# Substitutions in a minibinder against a putative pterin-4-alpha-carbinolamine dehydratase

A tryptophan on an accessible β-strand marked the binding site on this target, a bacterial putative pterin-4-alpha-carbinolamine dehydratase. The 63-residue starting minibinder paired its first strand with that strand and laid its second helix against a neighboring target helix. All structures and binding effects described here were computational predictions, with no experimental measurement behind them.

Target sequence: MKTLSDQQIRENLQQLDSTWQLEGQFIKRSFRLKDFTAAFSFMTAVALLAEKADHHPNWENSYNRVNIALTTHSAGGLTEKDFYLATKIDAYFRQIS

Starting binder sequence: DDDDEEDFKNLLISMRMEEIGGKSILHVLVRNKKTGEYFSKDITSKYQAVEAIDEVYNFIFKR

Predicted complex (target, then binder):
Amino acid sequence: MKTLSDQQIRENLQQLDSTWQLEGQFIKRSFRLKDFTAAFSFMTAVALLAEKADHHPNWENSYNRVNIALTTHSAGGLTEKDFYLATKIDAYFRQIS
Amino acid sequence: DDDDEEDFKNLLISMRMEEIGGKSILHVLVRNKKTGEYFSKDITSKYQAVEAIDEVYNFIFKR
């Protein structure tokens, strides 16, 4: 799988929620939910989206905050898979907020 | 209720993907920073994300 160019990354970022940020070889977003139950429910949904996409994030949770980082390890950088999953995560978060 | 909310504030959950020798490993860590209790597991199955959520649930609710 081929990594995206800097221009392709900028173009794909424009299609995502504006809080996604490029950080090295990752795109990252912090999600804040109302409490731990909401954060865990969100993580469960993201797990199902990741399984369906066959693409898995690095992520952390502390109470009501979920930090998600996406990269394609086998490619050594960002690919269309990263942005596809980010798009699905954004859509889900928009639906529950 | 405030006690339950306070207990959840002490949970730290981490899921990190790593590739070793061409195989994907999902490192799961759950830590209660108040009690020092923790759980960790490396998941190599094809259902890594769902399995990770199940393991976290079991640790939180002691199942």
């Amino acid at each position: 799988m081929k990594t995206l160019s800097d221009q392709q990354i900028r173009e794909n970022l424009q299609q995502l929620d504006s809080t996604w940020q490029l950080e090295g070889q990752f795109i990252k977003r912090s999600f804040r939910l109302k409490d731990f139950t909401a954060a865990f429910s969100f993580m469960t949904a993201v797990a199902l989206l990741a399984e369906k996409a066959d693409h898995h994030p690095n992520w952390e949770n502390s109470y009501n905050r979920v930090n998600i980082a996406l990269t394609t390890h086998s490619a050594g950088g960002l690919t269309e898979k990263d942005f596809y999953l980010a798009t699905k995560i954004d859509a889900y978060f928009r639906q529950i907020s | 209720d405030d006690d339950d909310e306070e207990d959840f504030k002490n949970l730290l959950i981490s899921m990190r993907m790593e590739e070793i020798g061409g195989k994907s490993i999902l490192h799961v860590l759950v830590r209660n920073k108040k009690t020092g209790e923790y759980f960790s597991k490396d998941i190599t199955s094809k259902y890594q994300a769902v399995e990770a959520i199940d393991e976290v649930y079991n640790f939180i609710f002691k199942r």

Each variant was made from the reference, meaning the best design up to that point. Substitutions were all in the binder and were carried forward only when a variant became the new reference.

## Gln48→Leu

Gln48→Leu yielded a tighter predicted binder and became the reference. At the start of the binder's second helix, Gln48 had made a backbone hydrogen bond to target Glu51. Leucine kept that bond and also rested against target His56, so the gain probably came from nonpolar contact with the histidine ring.

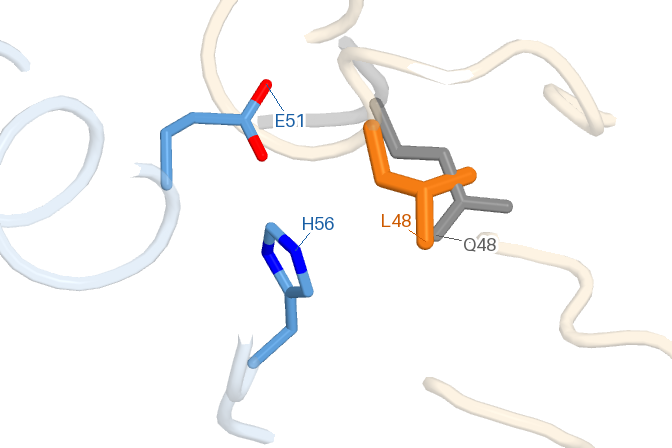
Gln48→Leu beside target Glu51 and His56, with the old side chain gray, the new one orange and target residues blue. Only one of the repeated predictions is pictured each time, with dashes for its possible hydrogen bonds; the discussion ignores those that don't recur across predictions.

## Asp1→Glu + Glu19→Trp + Tyr47→Arg

In the Asp1→Glu + Glu19→Trp + Tyr47→Arg variant, predicted recognition of the target was far poorer. Binder position 1 had no stable contact either way. On the first strand, Trp19 still lay against target His73 and Ser74 but lacked the glutamate's hydrogen bond to the Ser74 backbone. Arg47 kept the binder loop's contact with target Glu51, while binder Leu48 lost its backbone bond to that residue. These losses may have contributed, but no substitution was isolated.

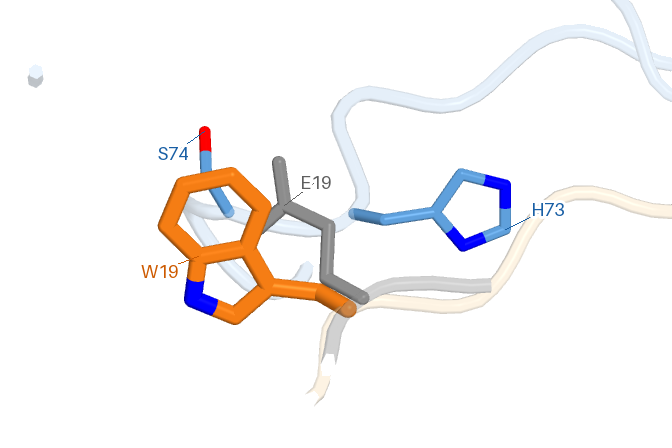
Glu19→Trp beside target His73 and Ser74.

## Asp1→Gly + Phe8→Ser + Ile13→Leu

Applied to the reference, Asp1→Gly + Phe8→Ser + Ile13→Leu was predicted to disfavor binding strongly. Binder position 1 remained unengaged. In the first helix, Ser8 still touched target Phe36, though serine offers little nonpolar surface. On the first strand, Leu13 kept the backbone pairing with target Asn61 but met target Phe40 instead of Phe36. Binder Glu5 also let go of target Tyr63. Poorer coverage of Phe36 was one plausible cause.

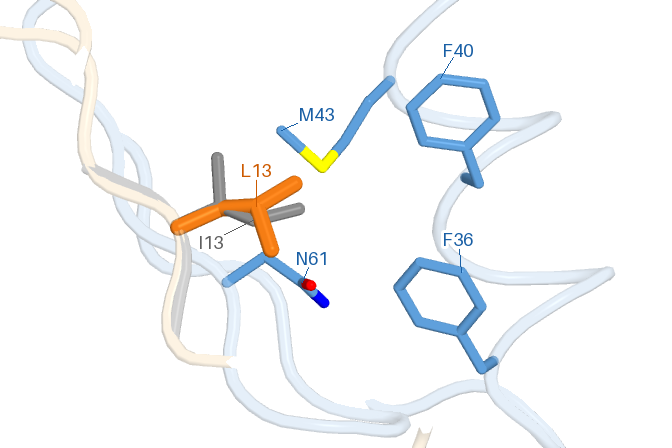
Ile13→Leu among target Phe36, Phe40, Met43 and Asn61.

## Leu12→Ser + Met17→His + Ile53→Glu

Grafting Leu12→Ser + Met17→His + Ile53→Glu onto the reference greatly loosened its predicted grip, and no reliable binding arrangement emerged. On the binder's first strand, Leu12 had touched target Ser62, and Met17 target His56 and His73. In the second helix, Ile53 had nestled against target Phe40, Met43 and Thr44. Burying a carboxylate there would probably be costly, although the other substitutions could have shared the blame.

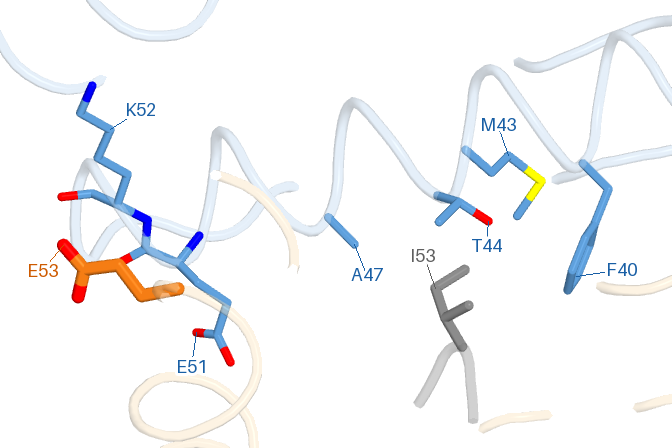
Ile53→Glu, with the variant laid onto the earlier design's pose, near target Phe40, Met43, Thr44 and Ala47.

## Met15→Phe

Met15→Phe was evaluated for its effect on binding, and the prediction was neutral. This first-strand position kept both its backbone pairing and its side-chain contact with target Trp59. The ring also reached target Met43, without evident benefit, so methionine stayed.

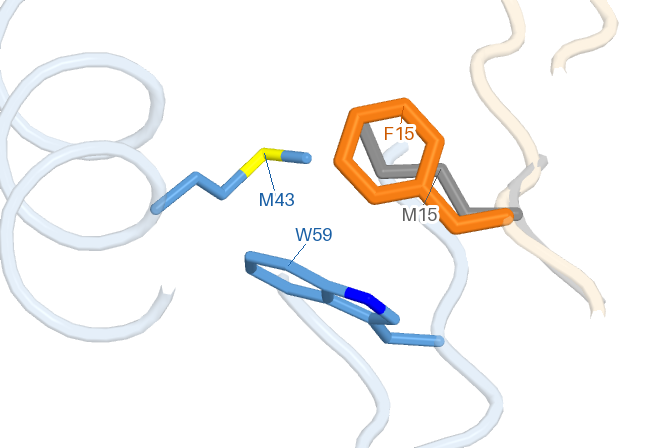
Met15→Phe beside target Met43 and Trp59.

## Lys9→Trp + Met17→Ser + Leu48→His

The computed change in binding for Lys9→Trp + Met17→Ser + Leu48→His was a large decrease. In the reference, first-helix Lys9 had leaned on target Tyr63, while binder Met17 and Leu48 both met target His56. Making the latter pair more polar may have weakened that packing, but the variant could not be placed with enough certainty to tell.

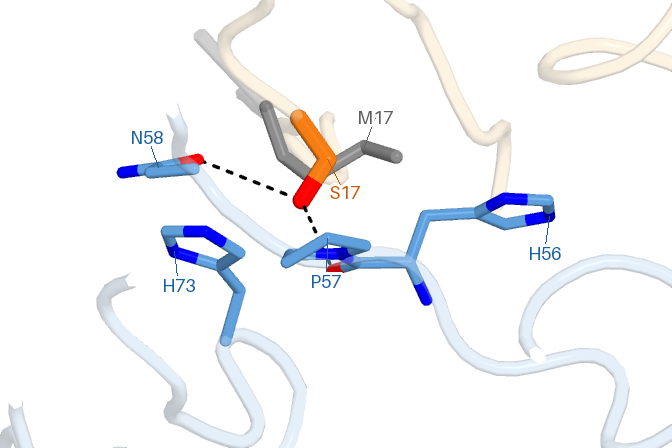
Met17→Ser near target His56, Pro57, Asn58 and His73.

## Leu26→Phe + Leu48→Tyr + Ala49→Leu

Leu26→Phe + Leu48→Tyr + Ala49→Leu yielded a much looser predicted binder. Second-strand Leu26 had only grazed target Pro57, whereas Phe26 joined binder Tyr48 against target His56. Binder Leu49 still met target Ala47. However, target Glu51 lost its backbone bond from position 48 and its packing with binder Tyr47 and Val50, and binder Ile53 left target Met43. The added bulk apparently shifted the second helix.

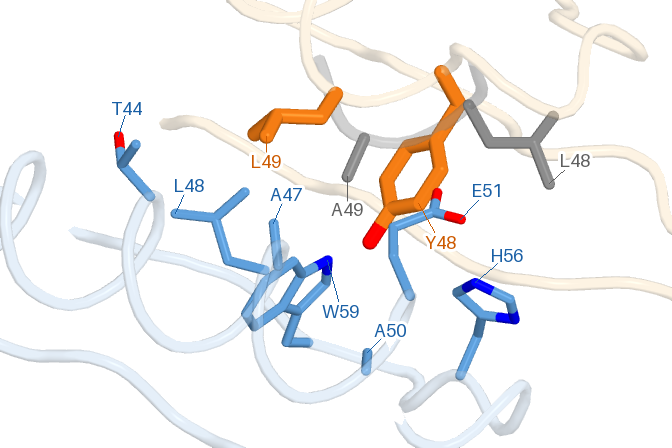
Ala49→Leu and Leu48→Tyr, with the old binder laid onto the new pose, near target Ala47, Glu51, His56 and Trp59.

## Glu5→Asp + Phe8→Trp + Lys9→Leu

In the Glu5→Asp + Phe8→Trp + Lys9→Leu variant, modelled recognition was far poorer. All three sat in the binder's first helix, where Glu5 had hydrogen-bonded to target Tyr63, Lys9 had lain against that tyrosine, and Phe8 had covered target Phe36. A shorter acid or a bulkier ring might have spoiled the fit, but the complex was too uncertain to show new contacts.

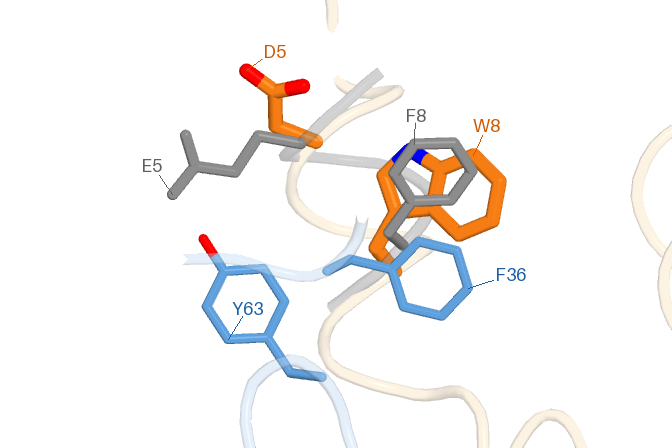
Phe8→Trp and Glu5→Asp near target Phe36 and Tyr63.

## Leu12→Phe + Lys46→Met + Ala49→Lys

Leu12→Phe + Lys46→Met + Ala49→Lys strongly disfavored predicted binding and left no dependable model of the complex. Binder Leu12 had contacted target Ser62, and loop residue Lys46 had scarcely reached target Glu51. Binder Ala49 had sat directly against target Ala47, where a long, charged lysine would probably fit badly, though it was not tested alone.

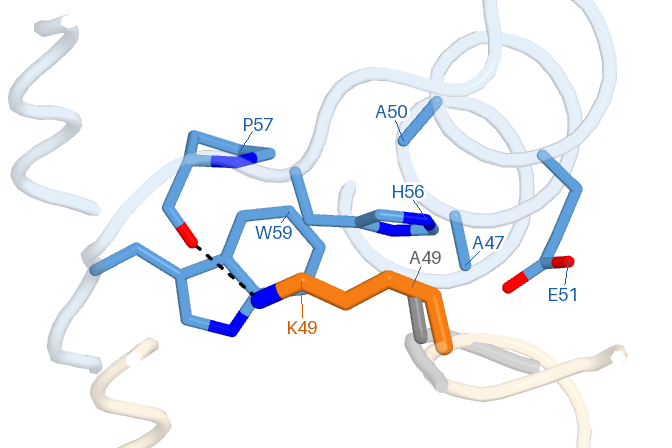
Ala49→Lys near target Ala47, Ala50, Glu51 and Trp59.

## Lys46→Pro + Tyr47→His + Val50→Arg

Grafting Lys46→Pro + Tyr47→His + Val50→Arg onto the reference loosened its modelled grip. In the binder loop, position 46 stayed marginal, and His47 gave up most of the tyrosine's contact with target Glu51. In the second helix, Arg50 traded valine's contact with target Ala47 for target Leu48, stayed against Glu51 and made a backbone bond to it. No salt bridge appeared, so the new charge may have done little to repay the lost packing.

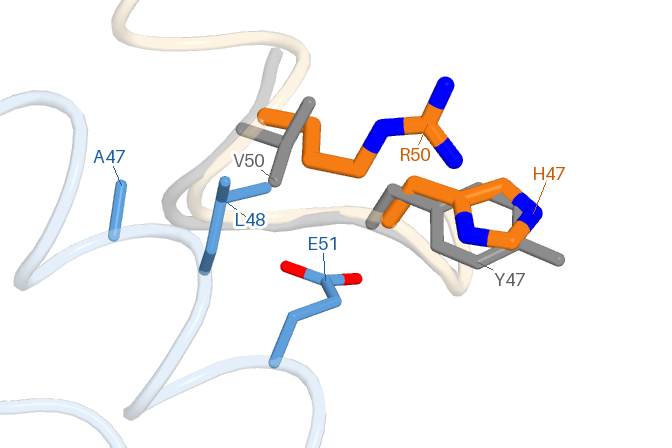
Val50→Arg and Tyr47→His beside target Ala47, Leu48 and Glu51.

## Leu12→Phe + Met17→Pro + Ser24→Arg

For Leu12→Phe + Met17→Pro + Ser24→Arg, the predicted effect on binding was favorable, and this variant became the reference. Second-strand Ser24 had lacked a steady partner, whereas Arg24 formed a salt bridge with target Asp54. Binder Pro17 lay against target His56, Pro57 and Asn58, giving up methionine's backbone bonds to Asn58 and His73. Binder position 12 moved from target Ser62 to Glu60.

Elsewhere, binder Glu5 swapped its hydrogen bond to target Tyr63 for bonds to target Phe36 and Thr37, and binder Glu19 withdrew from target Ser74. The new charge pair was an attractive explanation, but the substitutions came together.

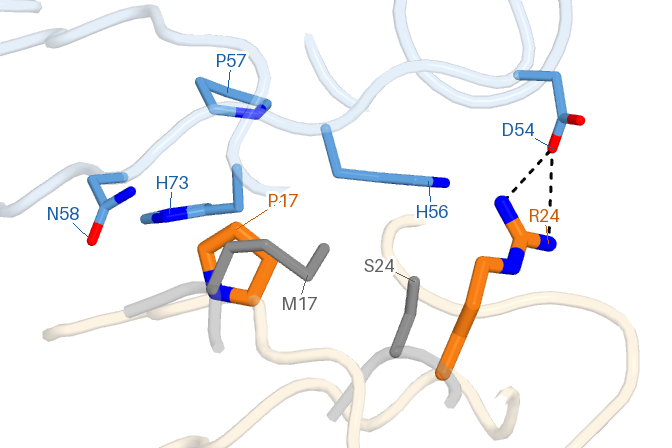
Met17→Pro and Ser24→Arg near target Asp54, His56, Pro57, Asn58 and His73.

## Asp3→Ala + Asp7→Tyr + Phe8→Leu

Computed binding increased with Asp3→Ala + Asp7→Tyr + Phe8→Leu, and all three were carried forward. Binder positions 3 and 7 had no lasting target contact before or after. Leu8 kept the contact with target Phe36 and added target Tyr63. Binder Glu5 regained its bond to Tyr63 and moved away from the like charge of target Asp35, while binder Phe61 settled against Phe36. A better-seated first helix may have accounted for the gain.

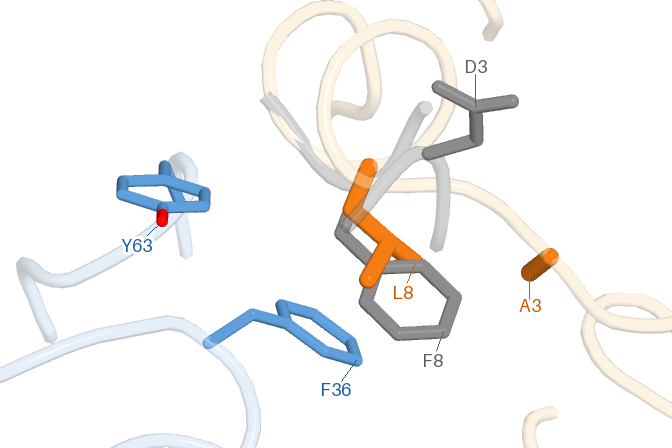
Phe8→Leu and Asp3→Ala, shown with target Phe36 and Tyr63.

## Ser14→Val

Ser14→Val yielded a binder predicted to be equivalent to the reference and was not kept. Either first-strand residue merely brushed target Trp59 and Glu60. A new hydrogen bond from binder Lys33 to target Ser62 brought no clear advantage.

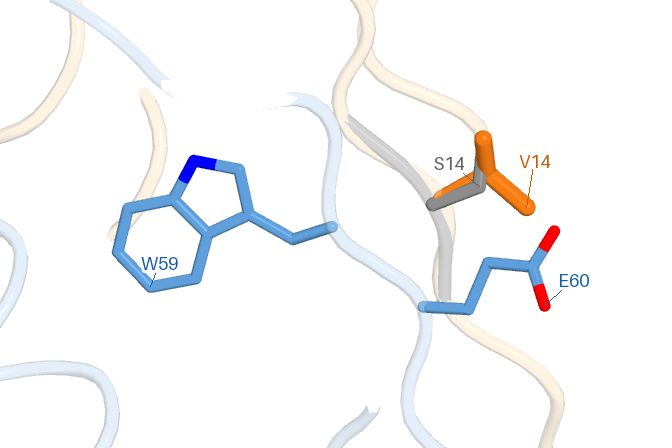
Ser14→Val near target Trp59 and Glu60.

## Glu5→Ile + Leu48→Tyr + Tyr57→Phe

In the Glu5→Ile + Leu48→Tyr + Tyr57→Phe variant, predicted recognition was poorer. Binder Ile5 lost the hydrogen bond to target Tyr63 and hardly reached that residue. In the second helix, Tyr48 preserved the contacts with target Glu51 and His56, and Phe57 stayed on target Phe40, but Phe61 left target Phe36. The losses around Tyr63 and Phe36 offered a possible explanation, without clearing Tyr48.

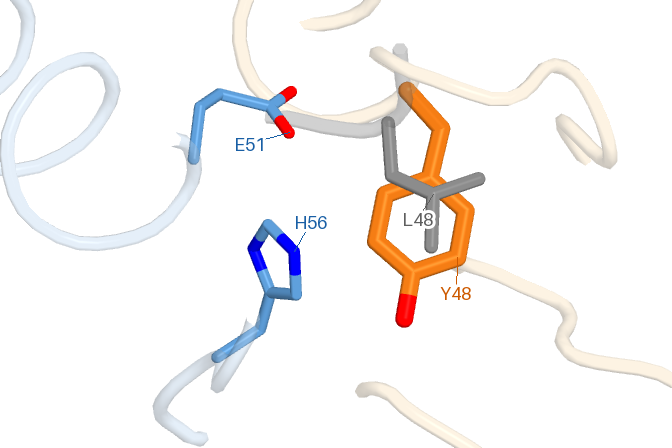
Leu48→Tyr beside target Glu51 and His56.

## Ile13→Arg

Applied alone to the reference, Ile13→Arg strongly disfavored predicted binding. Binder Ile13 had paired its backbone with target Asn61 and pressed its side chain against target Phe36. With arginine, the binder found no convincing placement, most likely because this nonpolar spot could not accommodate a long, charged side chain.

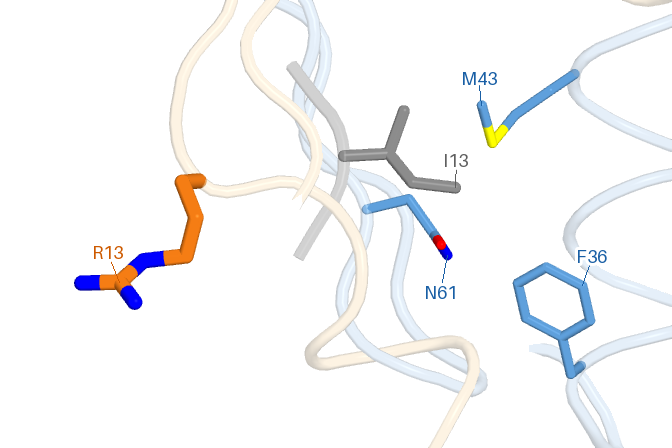
Ile13→Arg, with the variant laid onto the earlier design's pose, near target Phe36, Met43 and Asn61.

## Glu19→Ile + Arg24→Val + Ile53→Thr

Grafting Glu19→Ile + Arg24→Val + Ile53→Thr onto the reference sharply loosened its predicted grip. Binder Ile19 made fuller contact with target Ser74, but Val24 lost the salt bridge to target Asp54. Binder Thr53 only skimmed target Phe40, Met43, Thr44 and Ala47, all of which isoleucine had covered. Either loss could have mattered.

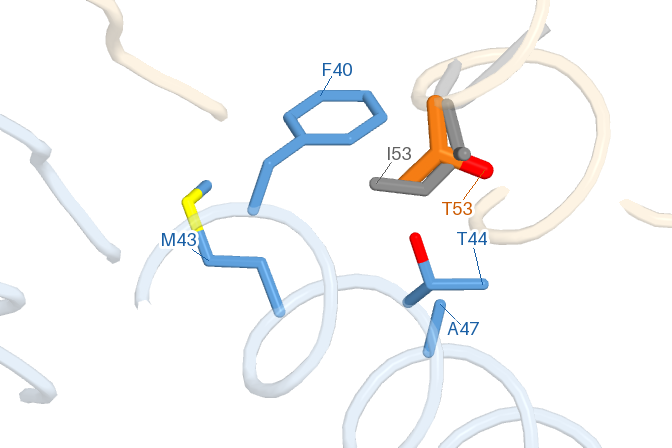
Ile53→Thr facing target Phe40, Met43, Thr44 and Ala47.

## Ile13→Thr + Ile53→Val + Phe61→Arg

The computed verdict on Ile13→Thr + Ile53→Val + Phe61→Arg was strongly unfavorable. Binder Thr13 kept its backbone pairing with target Asn61, but both it and second-helix Arg61 lost contact with target Phe36. Binder Val53 held target Phe40 and Thr44 while losing Met43 and Ala47. This suggested that strand pairing could not make up for thinner hydrophobic packing.

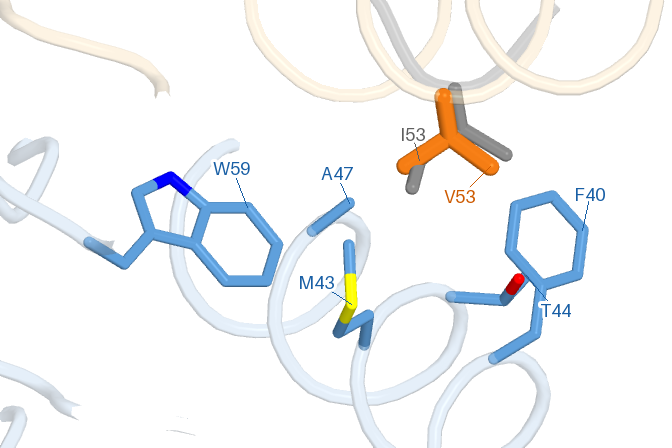
Ile53→Val facing target Phe40, Met43, Thr44, Ala47 and Trp59.

## Phe12→Leu

Computed binding showed essentially no change for Phe12→Leu, so phenylalanine stayed. The reversion moved this first-strand contact from target Glu60 back to Ser62, implying that binder Phe12 had contributed little to the earlier gain.

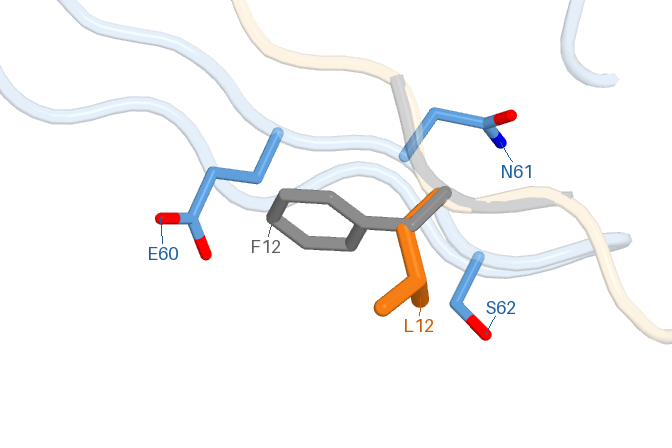
Phe12→Leu beside target Glu60, Asn61 and Ser62.

## Pro17→Tyr

Pro17→Tyr yielded a predicted binder on a par with the reference and was not adopted. Tyrosine kept the contact with target His56, exchanged packing on target Pro57 and Asn58 for His73, and made backbone hydrogen bonds to Asn58 and His73. With binder Phe12 and Pro17 each replaceable, Arg24 seemed the likeliest source of their shared gain, although it was never isolated.

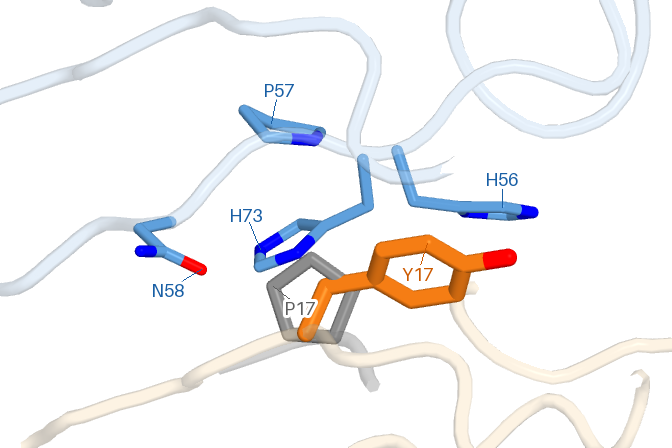
Pro17→Tyr near target His56, Pro57, Asn58 and His73.

## The final design and what the target wanted

The best design carried Asp3→Ala + Asp7→Tyr + Phe8→Leu + Leu12→Phe + Met17→Pro + Ser24→Arg + Gln48→Leu. It was predicted to bind far better than the start, with a confidently modelled interface.

Final binder sequence: DDADEEYLKNLFISMRPEEIGGKRILHVLVRNKKTGEYFSKDITSKYLAVEAIDEVYNFIFKR

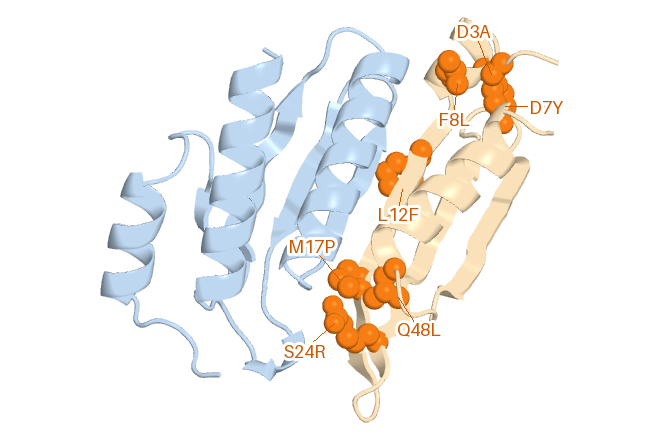
The whole final complex, with the target pale blue, the binder pale orange and side chains that differ from the start as orange spheres.

The predictions favored backbone pairing of binder positions 13 and 15 with target Asn61 and Trp59, supported by hydrophobic coverage of the target helix. Binder Leu8, Ile13, Ile60 and Phe61 surrounded target Phe36, while binder Ile53, Val56 and Tyr57 covered target Phe40. Around that core, the preferred designs had Leu48 against target His56, Glu5 bonded to target Tyr63, Arg24 paired with target Asp54, and binder residues 47–50 close around target Glu51.

Leucine at binder position 12, valine at 14, phenylalanine at 15 and tyrosine at 17 were each tolerated. The clearest thing to avoid was arginine at 13. On the weaker evidence of combined substitutions, the predictions also favored avoiding smaller or polar residues at 53, bulk at 49, tyrosine or histidine at 48, and serine or tryptophan at 8.